The starting design is an antibody Fv that sits across a mixed surface of helices, strands and loops on its target, the XisI-like fdxN element excision controlling factor protein from Cyanophyceae. Every structure and binding outcome here is computed, and none has been measured.

Starting design: VH: QVQLQQSGAELVKPGASVKLSCKASGYIFTLFFMYWVKQRPGQGLEWIGEISPGKGYTNFNEKFKSKATLTVDKSSSTAYMQLSSLTSEDSAVYYCTRDNQRSYWGQGTLVTVSA VL: DIQMTQSPASLSVSVGETVTITCRASENINNELAWYQQKQGKSPQLLVYAAQLLNDGVPSRFSGSGSGTQYSLKINSLQSEDFGSYYCQHSLQLPYTFGGGTKLEIK

Target: METLTYKQLIQDIIQNYADKHPQNQPIETQIVFDPQNHHYLLLYVGWEGEKQIYGCPIHVDIKDNKFWIQRDFTEEGIASQLLEAGVSKENIVLGFRSPFNRQFTDFAAS

Backbone model:
């Protein structure tokens, strides 16, 4: 699957997640796509009284025609959605796991 | 819908072993690590260890390393924990839970060690 | 091992009150912290992940906050279904230890 198809796929996945998980005010949902450098993020940003809220439930990079899942707090898993879309498991890296622990998954180590 | 279904309660004698099961559904079993947690009656939670279902690699809390053995059966999407050389200190509810990023918990299995 | 010190150990409160439960880690855990609710006879249920993010379906009266070594769970306007035990857990490095728990009881 080509890099152009990959970037459209991950953008659609992240947009769909954001649409299904709206945040209550005053917390803002920020979608950050950098298709030139292949960084795709969803952020929750704001303040609840005197407490700062800053979280990143989804962060995926595309490197060397592979999805690097750097953060994934979705219920089903971003990797599951990529597999359903026809991405081969050798083109998926669970970046949120240590390089050592990646060896023990069914996905690519790098 | 993610579900973790654990095996039924166990009544066992001191010195015996017991094997608990945790059947997963609603997700790709090998995508997430499986954790095990102990809770003695009226007490808090203790993390026992984890297993990578892909290749069966395990990590343990040092306290439980000689007590517990973790395995998986990928074809049935089932994780197992064997507890050996049981004593009254092993009487507890044992939970399986998926992955610490966004955990889902089984219903628990009560193990009672009684002479 | 990272030690998680949770306080208070128990609270007696009335419906409608606001409660704050704290967890202190023995070292920086970089927001790798979850909060769980456990009702009597039930398994723990995830309330908050990544220190601040609410799990799906959790009422907005719950909120998590903190950074570094200091973390809090706040429950605004307690409801009768909120009584039970609460636990924090870090996931920075093995072993993934829990706080000692906080039992919320009806006053």
């Amino acid at each position: 699957m080509e890099t152009l198809t990959y970037k459209q796929l991950i953008q659609d996945i992240i947009q769909n997640y954001a649409d299904k998980h709206p945040q209550n005010q005053p917390i803002e949902t920020q979608i950050v796509f950098d298709p030139q450098n292949h960084h795709y993020l969803l952020l929750y940003v704001g303040w609840e009284g005197e407490k700062q809220i800053y979280g990143c439930p989804i962060h995926v990079d595309i490197k060397d025609n592979k999805f690097w899942i750097q953060r994934d707090f979705t219920e089903e898993g971003i990797a599951s959605q990529l597999l359903e879309a026809g991405v081969s498991k050798e083109n998926i890296v669970l970046g949120f796991r240590s390089p050592f622990n990646r060896q023990f998954t069914d996905f690519a180590a790098s | 819908q993610v579900q973790l279904q654990q095996s039924g309660a166990e009544l066992v004698k001191p010195g015996a072993s017991v094997k608990l099961s945790c059947k997963a559904s609603g997700y790709i079993f090998t995508l997430f690590f499986m954790y095990w947690v102990k809770q003695r009656p009226g007490q808090g939670l203790e993390w026992i260890g984890e297993i990578s279902p892909g290749k069966g690699y395990t990590n343990f809390n040092e306290k439980f390393k000689s007590k517990a053995t973790l395995t998986v059966d990928k074809s049935s999407s089932t994780a197992y924990m064997q507890l050996s050389s049981l004593t009254s200190e092993d009487s507890a509810v044992y939970y399986c839970t998926r992955d610490n990023q966004r955990s889902y918990w089984g219903q628990g299995t009560l193990v009672t060690v009684s002479a | 091992d990272i030690q998680m010190t949770q306080s208070p150990a128990s609270l007696s409160v009335s419906v409608g009150e606001t409660v704050t439960i704290t967890c202190r880690a023995s070292e920086n855990i970089n927001n790798e912290l979850a909060w769980y609710q456990q009702k009597q006879g039930k398994s723990p249920q995830l309330l908050v992940y990544a220190a601040q993010l609410l799990n799906d379906g959790v009422p907005s009266r719950f909120s998590g906050s903190g950074s570094g070594t200091q973390y809090s769970l706040k429950i605004n306007s307690l409801q009768s279904e909120d009584f039970g035990s609460y636990y924090c857990q870090h996931s920075l490095q093995l072993p993934y230890t829990f706080g000692g728990g906080t039992k919320l009881e009806i006053k």

Numbering runs sequentially along each chain. Binder residues are marked heavy or light, and unmarked residues belong to the target. CDR-H3 occupies the centre, with heavy D99 forming a salt bridge to R97, heavy Q101 lying against F73 and F96, and heavy R98 and heavy R102 hydrogen bonding to target backbone. CDR-H2 covers F100 and F104, while CDR-H1 reaches S80, D106 and F107. The light chain flanks F73 and extends over the strands carrying Y44 and K51 to G55.

Round 1 introduces heavy Y57H and heavy Y104W, and the predicted effect is positive. Both rings keep their partners: heavy H57 rests on F100 and F104, and heavy W104 on E75. Heavy Q101 gains a hydrogen bond to the D72 backbone, while heavy K55 loses its bond to the Q103 backbone. These shifts do not clearly explain the gain. The variant becomes the current lead.

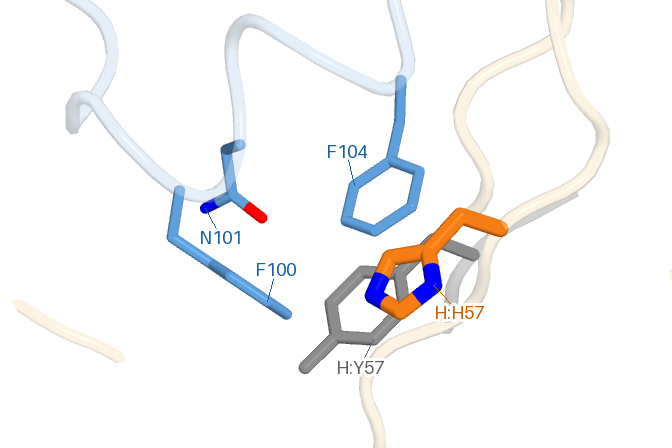
Heavy Y57H beside F100, N101 and F104, with the old side chain gray, the new one orange and target residues blue. These views use one predicted model apiece and draw its polar contacts as dashes; the text counts only contacts that most of the models share.

In round 2, heavy Q101R and light Q52E give lower predicted affinity than the current lead. The arginine stays against F73 and F96 but bonds to the backbone of F96 instead of D72, and nearby heavy D99 loses its salt bridge and hydrogen bond to R97. Light E52 keeps the bond to the Y54 backbone but leaves I53. A longer, charged side chain may unsettle the polar network of CDR-H3.

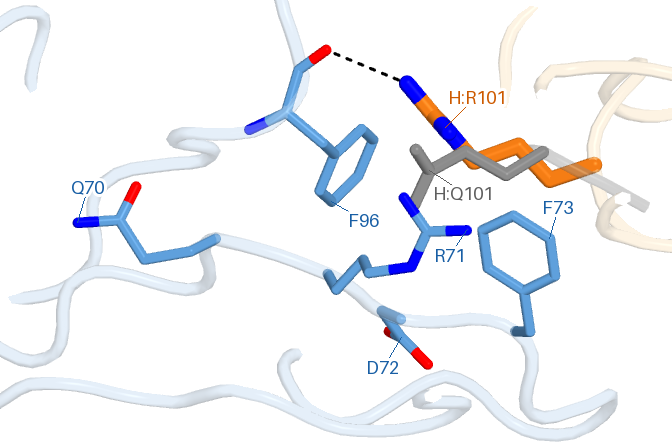
Heavy Q101R among target residues Q70 to F73 and F96.

Round 3 pairs heavy T30V with light L53F, and the result is expected to be a weaker binder. Valine lacks the hydroxyl through which heavy T30 bonds to D106, and it only grazes the target. Light F53 meets Y44 and G55 as the leucine does, so the larger ring finds no new partner.

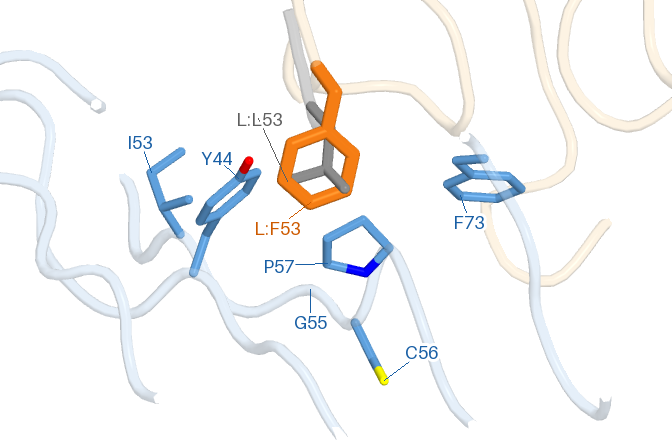
Light L53F with Y44, G55 and neighbouring target residues.

Heavy T30K and heavy F32R, in round 4, are predicted to diminish binding. The lysine turns the hydrogen bond with D106 into a salt bridge, while the arginine, like the phenylalanine before it, makes only glancing contact. At R97, heavy E50 gains a salt bridge but heavy D99 loses its hold. The new charge pairs apparently do not repay the disturbance.

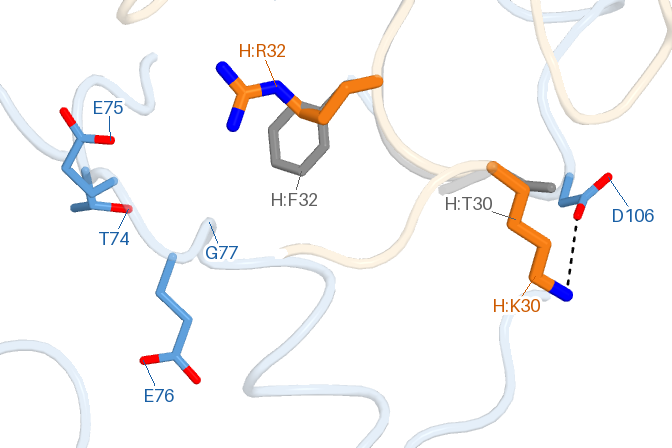
Heavy F32R and heavy T30K with T74 to G77 and D106.

Round 5 brings heavy L31N and heavy G54A, making the design more likely to bind, by the model. Heavy N31 gives up the leucine's contact with A79, keeps F107 and hydrogen bonds to S80, a natural partner for an amide. The added methyl of heavy A54 reaches T105 and D106, where glycine offers little surface. Heavy K55 gains a salt bridge to D106 as heavy T30 loses its bond there. Either mutation could be responsible, and both join the current lead.

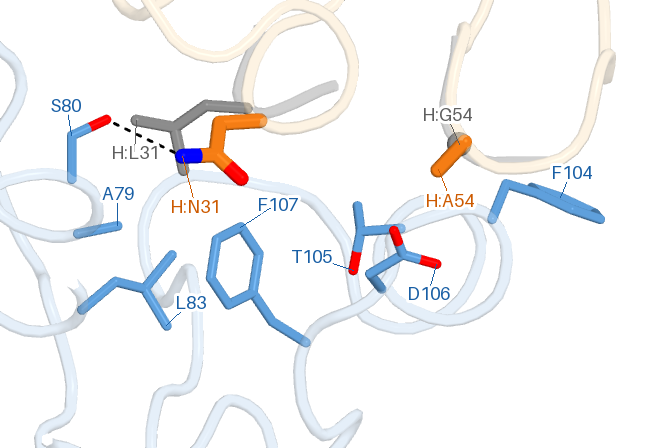
Heavy L31N and heavy G54A with A79, S80, L83 and F104 to F107.

For heavy S52R with light E32D, in round 6, the predicted effect is negative. Arginine replaces the serine's hydrogen bond to the F104 backbone with one to N101, while heavy K55 loses its salt bridge and heavy H57 leaves F100, suggesting that CDR-H2 has little room for it. Light D32, a carbon shorter than glutamate, no longer forms a salt bridge with R71.

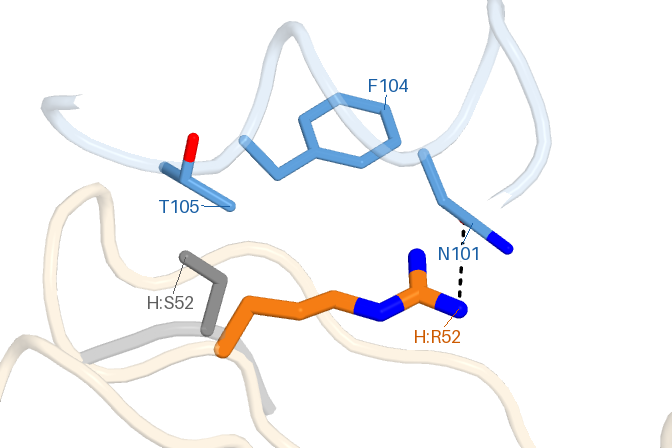
Heavy S52R next to N101, F104 and T105.

Round 7 tests heavy N100R and light Y49F, and predicted affinity is lower. Heavy N100 hydrogen bonds to D72 and leans on F96; the arginine instead bonds to the F96 backbone and brings its positive charge close to R97. Heavy Q101 also loses its bond to D72. Light F49 retains contact with F73, so disruption around the arginine is the more plausible cause.

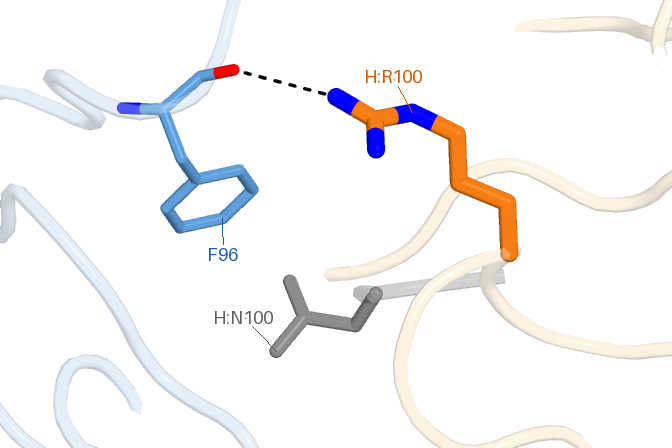
Heavy N100R near F96, with the old binder laid onto the new pose.

With heavy Q101N and light Q52L, the round 8 design is less likely to bind, by the model. The shorter heavy N101 bonds to the backbone of F73 rather than D72 and no longer reaches F96. Light L52 has no polar group for the Y54 backbone. Together with round 2, this suggests that glutamine has the length to span D72 and F96, although light Q52 changes both times.

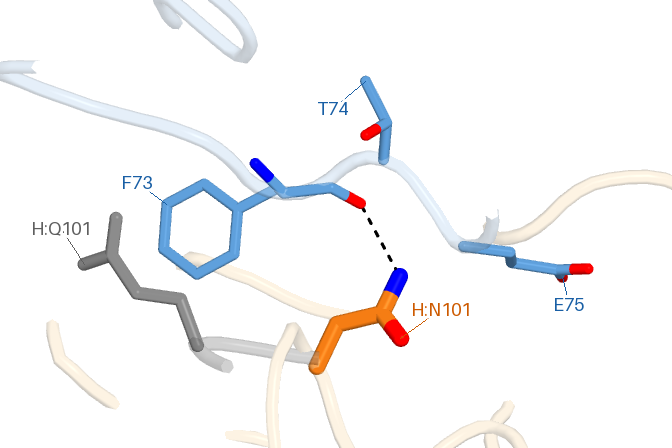
Heavy Q101N beside F73, T74 and E75, with the old binder laid onto the new pose.

Round 9 combines heavy F33I and light Y49E, which are predicted to diminish binding. The ring of heavy F33 spreads across R97, N101 and T105, whereas isoleucine reaches only R97, and heavy S52 loses its bond to the F104 backbone. Light E49 still meets F73, but a carboxylate is probably a poorer neighbour for that ring than tyrosine.

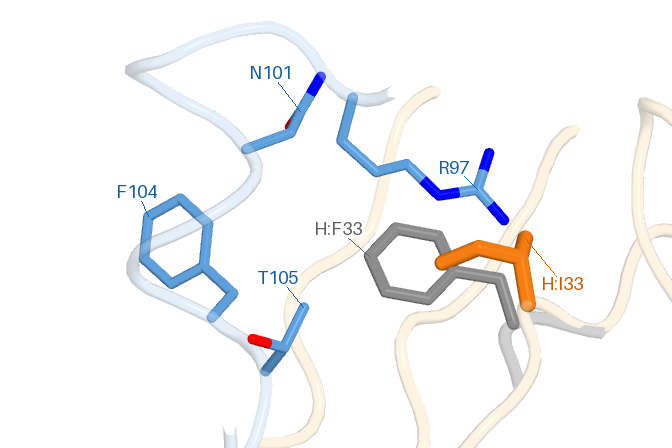
Heavy F33I facing R97, N101, F104 and T105.

Heavy F33L and light L94H follow in round 10, giving what is expected to be a weaker binder. Leucine also holds only R97, and CDR-H2 loses some contact with F100 and F104. Light L94 merely brushes N101, and its replacement finds no lasting partner. Hydrophobicity alone seems insufficient at heavy position 33, where the breadth of the ring may matter.

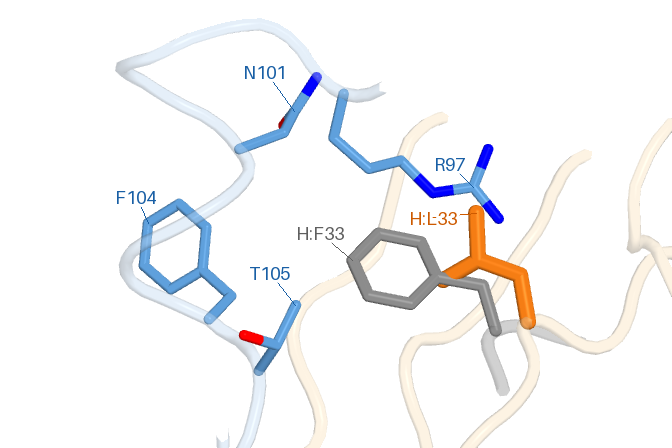
Heavy F33L with R97, N101, F104 and T105.

In round 11, heavy K55V and heavy H57L leave predicted affinity far lower. Both new side chains still touch F104, but valine cannot pair with D106 and leucine misses F100. Heavy F33 also slips from N101. Tyrosine and histidine at heavy position 57 each contact F100 and F104 together, so a flat ring may suit this aromatic patch.

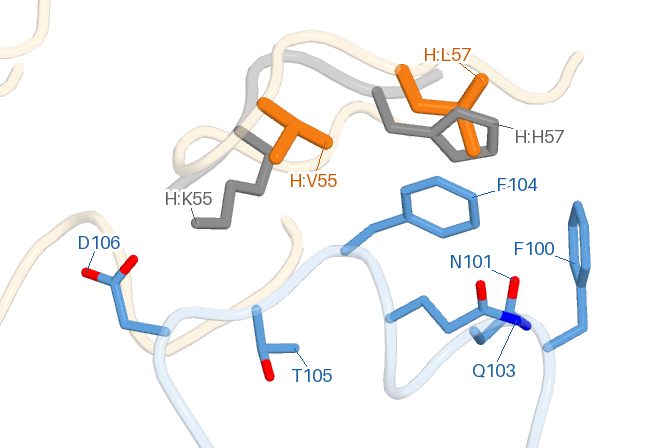
Heavy K55V and heavy H57L along F100, N101 and Q103 to D106.

Round 12 makes heavy R98L and light E32Y, and the predicted effect is strongly negative. Leucine cannot reproduce the arginine's hydrogen bond to the E75 backbone and has no stable target contact. Light Y32 lies against R71 and F73 in place of the salt bridge to R71. Heavy D99 and heavy N100 lose hydrogen bonds to R97 and D72, respectively, which suggests that heavy R98 helps position CDR-H3.

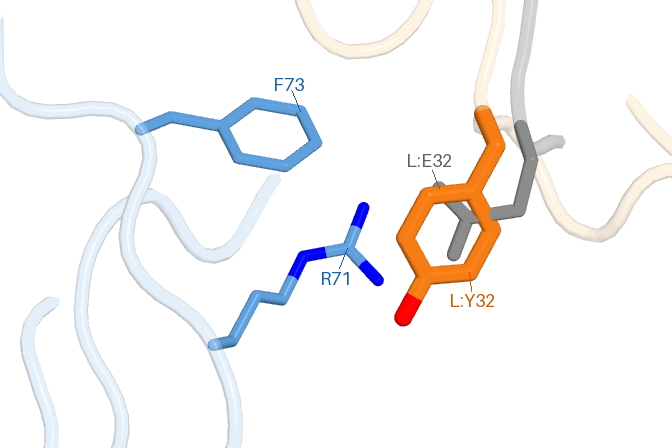
Light E32Y beside R71 and F73.

After heavy K55N and light E32M in round 13, predicted affinity is about the same, and the current lead stays. The salt bridges to D106 and R71 both disappear. Heavy N55 instead bonds to the F104 backbone, heavy T30 regains D106 and heavy E50 pairs with R97. The lost bridges therefore look replaceable, which points, without proof, to heavy H57L and heavy R98L as the larger problems in rounds 11 and 12.

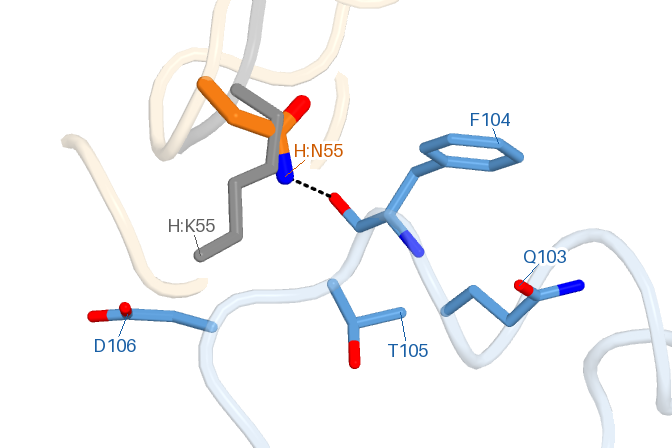
Heavy K55N alongside Q103 to D106.

Round 14 carries heavy N100Y and light Y49H, and the model rates it less likely to bind. The tyrosine bonds to the D72 backbone and covers D72, F73 and F96, while light H49 stays on F73. However, heavy Q101 loses F73 and heavy D99 loses its backbone hydrogen bond to R97. As in round 7, a bulky replacement for heavy N100 seems to displace its neighbours.

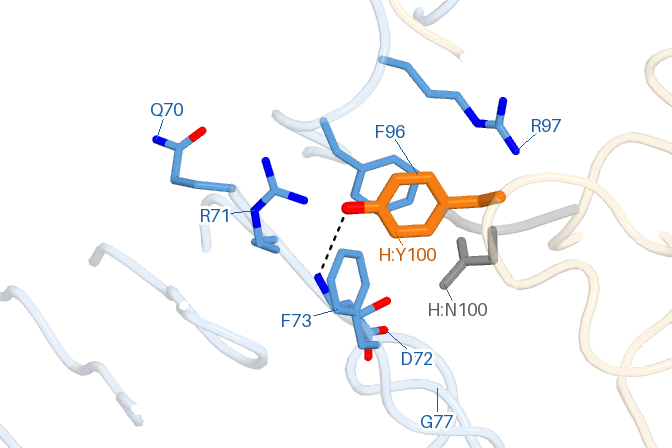
Heavy N100Y among D72, F73, F96, R97 and nearby target residues.

Heavy S52T and heavy R102K, in round 15, are predicted to boost binding. Threonine keeps the serine's contact and backbone hydrogen bond with F104, and lysine does the same in place of arginine at F73. The contacts are unchanged and do not explain the improvement. Both mutations pass into the current lead.

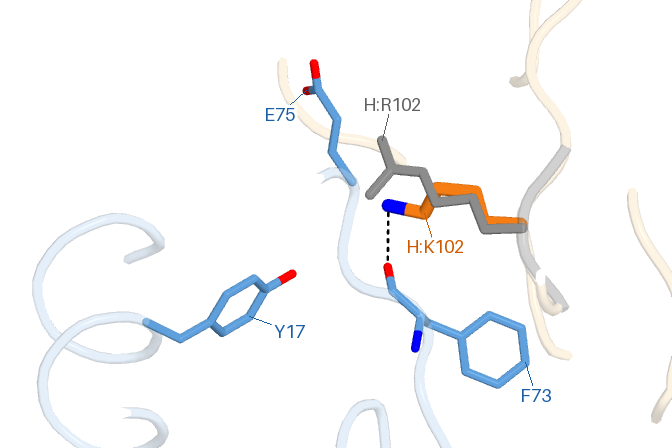
Heavy R102K with Y17, F73 and E75.

Round 16 applies heavy H57M and heavy R98S, and the variant is expected to be a much weaker binder. Methionine keeps F104 but loses F100, and serine falls short of the E75 backbone. Heavy D99 also loses its salt bridge to R97, and heavy N100 leaves F96. This echoes rounds 11 and 12, although the share of each mutation is unresolved.

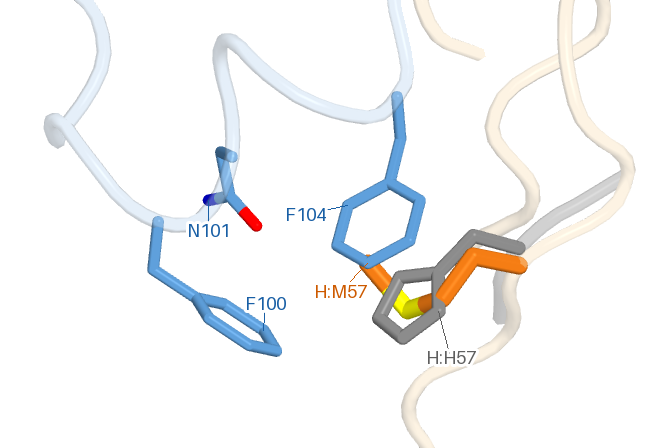
Heavy H57M beside F100, N101 and F104.

The best design overall comes from round 15 and has far higher predicted affinity than the start, with a confidently modelled interface. It carries the heavy chain mutations L31N, S52T, G54A, Y57H, R102K and Y104W, and its light chain is unchanged.

Final design: VH: QVQLQQSGAELVKPGASVKLSCKASGYIFTNFFMYWVKQRPGQGLEWIGEITPAKGHTNFNEKFKSKATLTVDKSSSTAYMQLSSLTSEDSAVYYCTRDNQKSWWGQGTLVTVSA VL: DIQMTQSPASLSVSVGETVTITCRASENINNELAWYQQKQGKSPQLLVYAAQLLNDGVPSRFSGSGSGTQYSLKINSLQSEDFGSYYCQHSLQLPYTFGGGTKLEIK

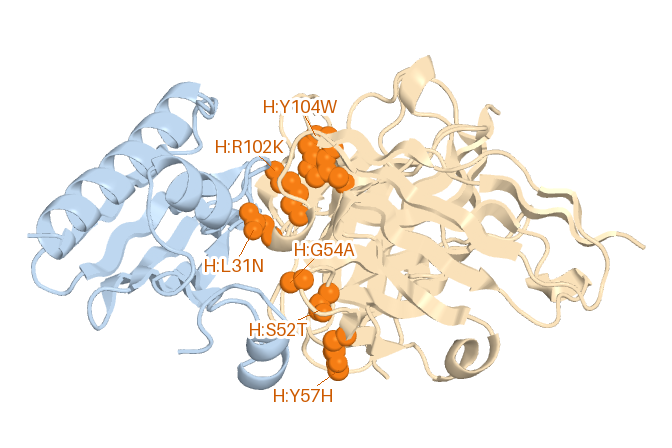
The final complex, with the target pale blue, the binder pale orange and side chains that differ from the start as orange spheres.

Because mutations come in pairs, preferences at single positions remain inferences. At the centre, the predictions favor a CDR-H3 whose polar side chains match the target closely in length: heavy R98 for the E75 backbone, heavy D99 for R97, and the amides of heavy N100 and heavy Q101 for D72 and F96. Heavy K102 and the aromatic light Y49 suit F73, heavy W104 covers E75, and light Q52 supplies a hydrogen bond to the Y54 backbone.

Around F100 to F107, the predictions favor rings at heavy positions 33 and 57, a small hydroxyl side chain at heavy 52 and alanine at heavy 54, with asparagine at heavy 31 reaching S80. They disfavor aliphatic replacements for those rings, shortening heavy R98, bulk at heavy 52 or 100, and a change of length at heavy 101. Added positive charge never improves the predicted outcome, and salt bridges to D106 and R71 appear less important than preserving aromatic contact and hydrogen bonds to the target's backbone.